The target is ribonuclease P protein component 2 from Archaeoglobales, a protein subunit of the enzyme that trims the leader from precursor tRNAs. The binder is an 88-residue helical miniprotein.

Target sequence: MKGLPPSLRRRYRYIAFEVISECKLNGSKLFEVFKETMLSLFGEMKPLGLELKYFDGRRGILRCYREALKDVKFGLNLVSNVENSRVVVVILGVGGTIKSCLRKFIGR

Starting design: MSEEEKLKEKIKKIVEEHVEALIEGNANFVVEKLKKAKSEEEKKEILELYIEGLEEENKSFAEFFADHPDVGEKIKKIIEKIVKRLKQ

A model of the two together, with the target as the first chain:
Amino acid sequence: MKGLPPSLRRRYRYIAFEVISECKLNGSKLFEVFKETMLSLFGEMKPLGLELKYFDGRRGILRCYREALKDVKFGLNLVSNVENSRVVVVILGVGGTIKSCLRKFIGR
Amino acid sequence: MSEEEKLKEKIKKIVEEHVEALIEGNANFVVEKLKKAKSEEEKKEILELYIEGLEEENKSFAEFFADHPDVGEKIKKIIEKIVKRLKQ
């Protein structure tokens, strides 16, 4: 049993993004920077629900809780480096499912 | 003052001290990328992506700082200046 009715369970949002950078990026290292940035801004106790659901070296999909969407979008705008390589993160849009984000923003 | 209010004041201070340099730094990096572009098509793609991204960034800042519209307006003016520069 899930323990909570659907209206009370946390819901996710999926942020599609593209990275402007000199080189292809490693997804694990990028996600580490996302997490570090959010920790610096919001602390350990703020539940954000972060998970990198897709990344192809240039475009990706980041999951977060619906309630954290505003904070996570703000934090992504503050990322400037990954592994000493300059980056600019561009938010492409937000979707309610991974499939929707893939279709609308990634072209899958 | 609540913990959430303390956090927002911290973030407001970070924005007031750092946001212009961050946004200008991103713009300078993108300008350098445009100079290195191999074709007019690549320049157009990068520029369109970044300008659309700045519009979304402005909305994100406005949402985040809804309770502090002075901060949101300052950021908006910085972004508008960058967009004008990029479209020249």

The starting design laid its first two helices across the target. On the first, I11 and V15 sat against the target's F74, with I11 and L7 also on its F42, while F29 reached the strand residues I20 and V88. On the second, F64 covered the target's F42 and F74, and L49 and Y50 lay over its strands. Charge ringed this greasy middle: the binder's K36 paired with the target's E22, and N26 hydrogen-bonded to its R86. Nothing here was measured in a lab; the structures are computed, and each effect was called from a prediction model's own score for the interface.

## Design 1: L49->I and F64->H

Both mutations were on helix 2, and together they lowered predicted affinity. I49 kept the target's E18 and V90 but lost I20. H64 held only F74, where F64 had also covered F42, K70 and D71. Histidine is smaller and more polar than phenylalanine, which probably suits this greasy patch less well. A new salt bridge from the binder's E45 to the target's R58 did not make up the difference. The starting design stayed the current lead.

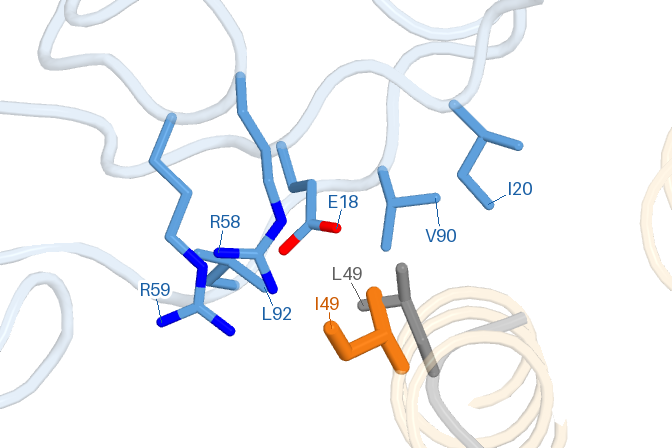
L49->I, with the old side chain in gray, the new one in orange and the target's E18, I20 and V90 in blue. Dashes in these pictures mark polar contacts in a single prediction; a bond that most other predictions lack is treated as absent in the text.

## Design 2: K33->H and E57->Y

Predicted affinity fell sharply with this pair, and the current lead was kept. K33 had rested on the target's I20 and hydrogen-bonded to the backbone of S21. H33 stayed on I20 but swapped the S21 bond for one to E22. Y57 still covered N77 and added a hydrogen bond to the backbone of V89. Histidine is mostly neutral, so less positive charge near E22 may have hurt, but the contacts do not explain so large a drop.

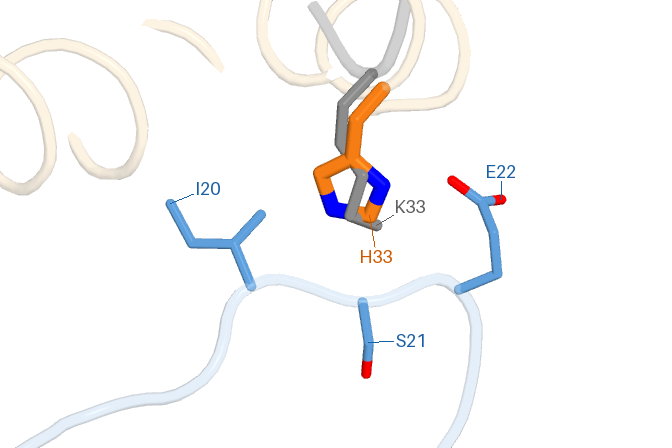
K33->H beside the target's I20, S21 and E22.

## Design 3: L7->V, E63->W and F65->W

This triple mutation cost a great deal of predicted affinity, so it was not carried forward. V7 no longer held the target's F42, and W65 lost F74. W63 stayed against K70. The neighboring F64, itself unchanged, came away from F42, D71 and F74. Two bulky tryptophans on either side may have crowded it, though the share owed to each mutation is unknown.

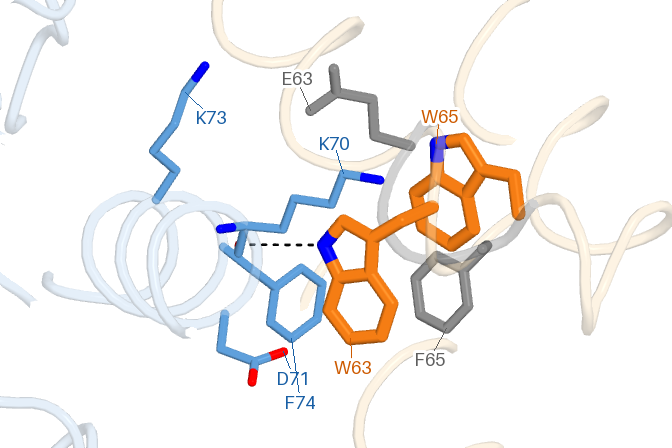
E63->W and F65->W near the target's K70, D71, K73 and F74.

## Design 4: L7->Q and K10->Y

Here predicted affinity rose, and the design became the current lead. Q7 still packed against the target's F42, and its side chain now hydrogen-bonded to the backbone of L41 and F42. Y10 gave up K10's hydrogen bond to the backbone of S40 and only grazed that residue. The likely gain is at position 7, where a polar side chain can pair with backbone that leucine could only cover. The two mutations were never separated, however, so the credit stays shared.

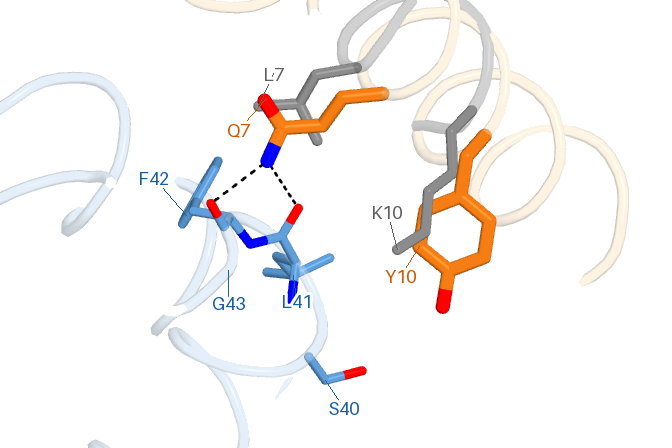
L7->Q and K10->Y along the target's S40, L41 and F42.

## Design 5: E63->D and F65->L

With these two mutations predicted affinity fell, leaving the current lead in place. E63 had touched the target's K70 and formed a salt bridge with K73; D63 kept only K70. L65 lost F74, and Q7 and I11 both let go of F42. Aspartate carries the same charge as glutamate on a shorter side chain, so it may simply not have reached K73.

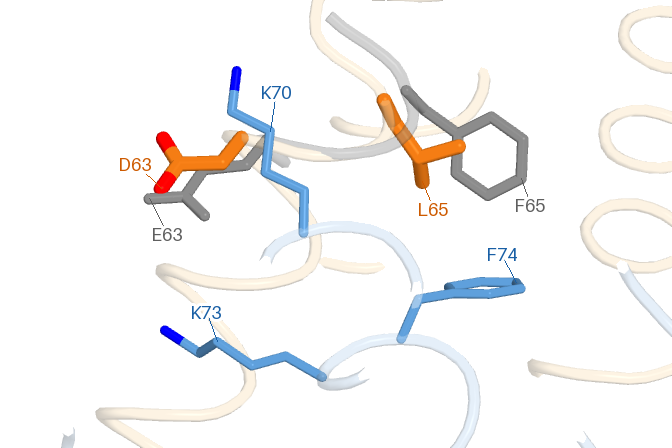
E63->D and F65->L facing the target's K70, K73 and F74.

## Design 6: Q7->N, V30->I and F64->Y

Predicted affinity held about level, and the current lead was not replaced. Y64 kept all of F64's partners on the target, F42, D71 and F74, as might be expected of a side chain that keeps the aromatic ring. I30 stayed on I20, as V30 had. N7 lost its hydrogen bonds and merely brushed L41 and F42, while Y50 slipped off I20. Why those losses did not show in the outcome is unclear.

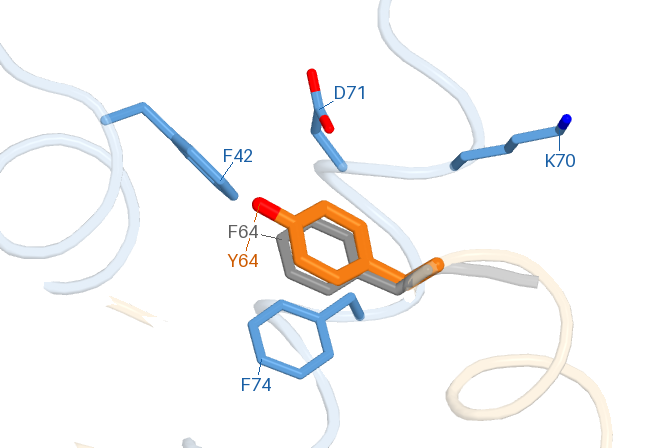
F64->Y over the target's F42, K70, D71 and F74.

## Design 7: Y10->F, Y50->F and F64->L

The result was a steep fall in predicted affinity, and the current lead stood. L64 kept the target's F74 but lost F42 and D71, and the binder's F65 came off F74 as well. F50 held the same I20 and V88 as Y50, and F10 moved onto L41. New hydrogen bonds from Q7 to K46 and from S60 to K73 did not rescue the design. Leucine has no flat ring to lay against the target's phenylalanines, a plausible part of the loss, though three mutations came at once.

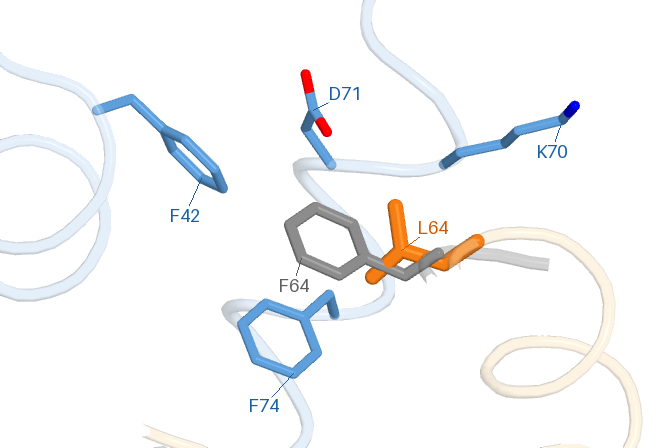
F64->L at the target's F42, K70, D71 and F74.

## Design 8: I11->M and F29->Y

Predicted affinity dropped, and neither mutation was kept. I11 had packed against the target's L41, F42 and F74; M11 held none of them steadily. Y29 kept I20, S21, R86 and V88 and gained hydrogen bonds to E22. Elsewhere Q7 lost F42 and V15 lost F74, while S60 settled on K73. The losses gathered around position 11, where methionine's floppier chain may be harder to hold in place than isoleucine.

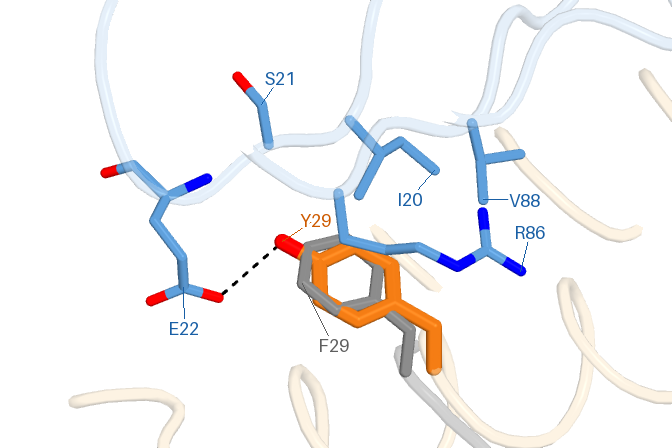
F29->Y among the target's I20, S21, E22, R86 and V88.

## Design 9: G25->A and N26->S

Little changed in predicted affinity, so the current lead remained. S26 lost N26's hydrogen bond to the target's R86 and only skimmed V88, and A25 lost a slight contact with R86. In exchange, the binder's E32 formed a salt bridge with R86 and F29 reached V87. That new charge pair may have offset what position 26 gave up.

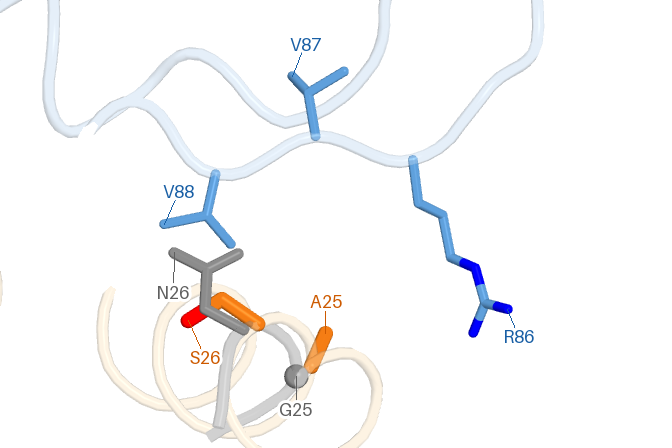
G25->A and N26->S by the target's R86, V87 and V88.

## Design 10: Y50->W and G53->F

Together these mutations brought predicted affinity down sharply, and the current lead was unchanged. Y50 had packed against the target's I20 and V88, and G53 had lightly met V90. Neither new side chain was placed with confidence, so there are no new contacts to read. Both mutations add bulk, most of all phenylalanine in place of glycine, and the interface may not have had room for it.

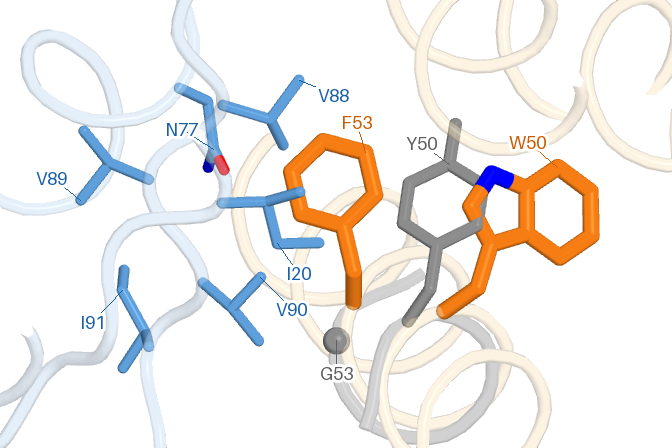
Y50->W and G53->F near the target's I20, V88 and V90.

## Design 11: N26->D, E56->Q and D70->E

Predicted affinity was about the same, and the current lead was kept. D26 turned N26's hydrogen bond to the target's R86 into a salt bridge and stayed on V88. Q56 lost E56's salt bridge with K73 and kept only a faint touch on I91. Position 70, on helix 3, met nothing on the target before or after. One charge pair gained and one lost could well have balanced out.

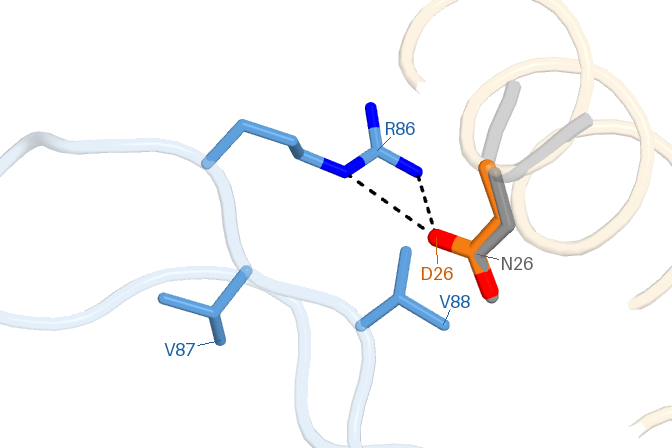
N26->D opposite the target's R86, V87 and V88.

## Design 12: K33->R and F61->G

This pair lowered predicted affinity and was dropped. R33 kept the hydrogen bond to the backbone of the target's S21 but lost I20. G61 gave up both F74 and N77. Small gains by F29 on V87, V30 on V88 and S60 on K73 were not enough. Glycine has no side chain to fill the space phenylalanine left, which is probably part of the cost.

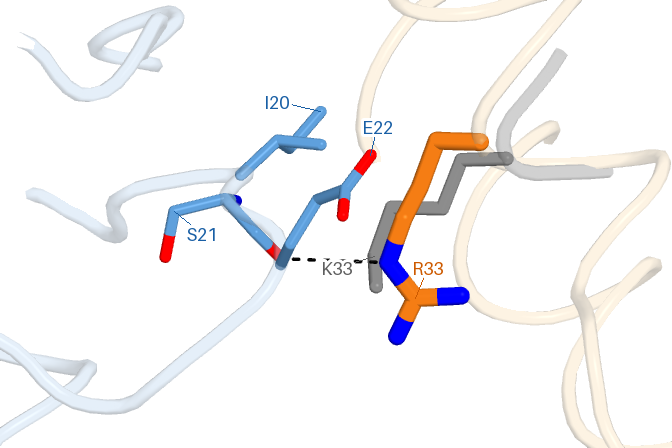
K33->R along the target's I20, S21 and E22.

## Design 13: Y50->F, E52->R and S60->D

Predicted affinity rose with this triple mutation, which became the current lead. F50 kept the target's I20 and V88. R52 packed against L92 and hydrogen-bonded to its backbone, where E52 had met nothing steadily. D60 formed a salt bridge with K73 and a hydrogen bond to N77, both of which S60 had only grazed, and F61 shifted from N77 to L78. A negative charge facing a lysine is a natural match, but the three contributions were not isolated.

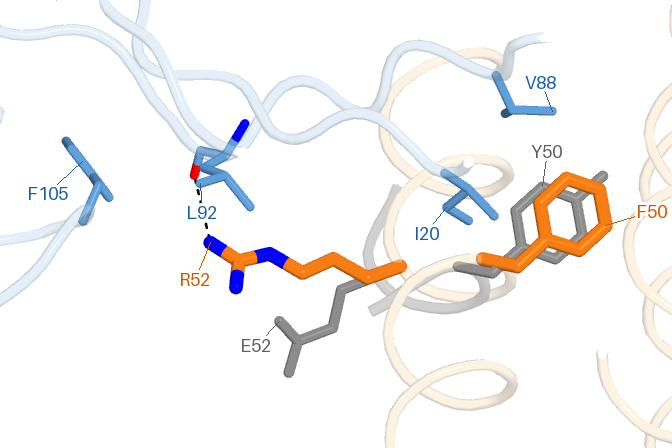
Y50->F and E52->R against the target's I20, V88 and L92.

## Design 14: L22->Y, F29->D and D60->S

Predicted affinity fell heavily, and the current lead stayed. L22 had covered the target's L78, F29 had packed against I20, S21, E22, R86 and V88, and D60 had bonded to K73 and N77. None of the three replacements settled into a reliable position. Aspartate at 29 puts a charge among greasy residues and close to the target's own negative E22, a likely but unproven source of trouble.

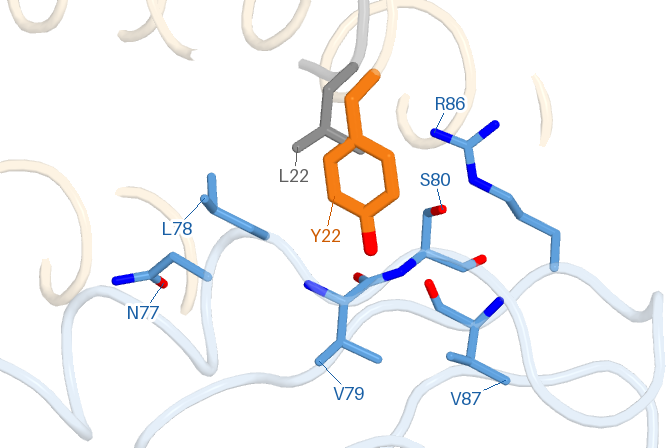
L22->Y, laid onto the earlier design's pose, near the target's L78, S80 and R86.

## Design 15: I46->L and E57->M

There was no real change in predicted affinity, and the current lead was retained. M57 covered the target's N77 just as E57 had, which suggests that the glutamate's charge matters little there. L46 gained I20. F61 moved from L78 back to N77, and F29 lost V88.

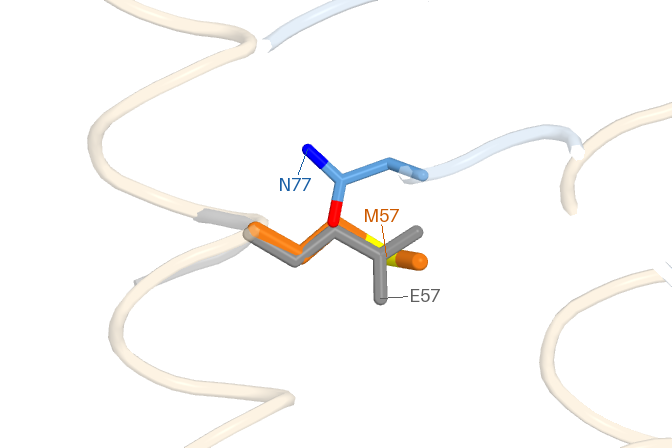
E57->M on the target's N77.

## Design 16: L49->A, E56->R and E63->P

A large fall in predicted affinity followed, so these mutations were not adopted. L49 had packed against the target's E18, I20 and V90, E56 had touched I91 lightly, and E63 had held K70 and K73. The model gave no trustworthy placement for any of the new side chains. Proline tends to break or kink a helix, which may have disturbed the whole face, but the other two mutations could also have contributed.

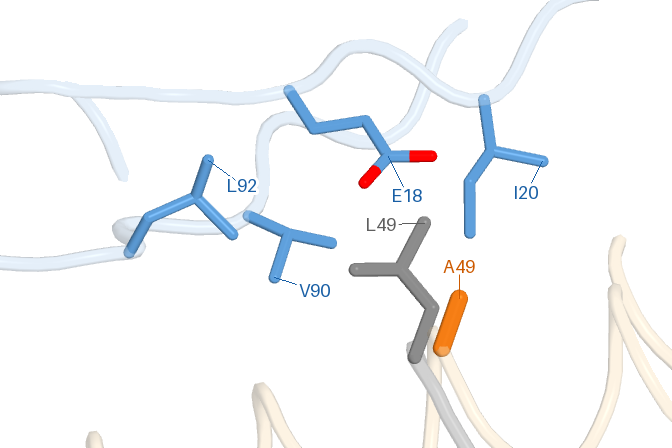
L49->A by the target's E18, I20, V90 and L92.

## Where the lead ended up

The overall best was design 13, which carries L7->Q, K10->Y, Y50->F, E52->R and S60->D. Its predicted affinity was far above that of the starting design.

Final sequence: MSEEEKQKEYIKKIVEEHVEALIEGNANFVVEKLKKAKSEEEKKEILELFIRGLEEENKDFAEFFADHPDVGEKIKKIIEKIVKRLKQ

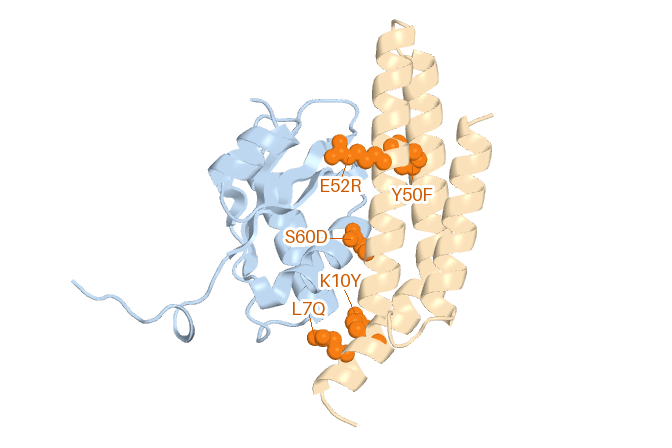
The whole final complex, with the target in pale blue, the binder in pale orange and the side chains that differ from the start as orange spheres.

## What this target wants from a binder

The predictions favor a greasy, well-filled middle with matched charges around it. Binder positions 11, 29, 49, 50 and 64 carry that middle, over the target's F42, F74, I20, V88 and V90. Position 64 seems to want an aromatic ring: tyrosine held level, while histidine and leucine appeared in designs that fell. At 50, phenylalanine fits the lead, whereas tryptophan came with a steep loss. Isoleucine at 11 and leucine at 49 look worth keeping, as does bulk at 61.

Around the edge, the target's K70 and K73 favor acidic partners, glutamate at 63 and aspartate at 60. Glutamine at 7 and arginine at 52 can hydrogen-bond to exposed backbone, and lysine at 33 did better than histidine or arginine. Positions 26 and 57 look more forgiving.

The things to avoid are a charge at 29, extra bulk at 53 and proline at 63. Most of these mutations were tried in company, so each lesson is a lead to test singly.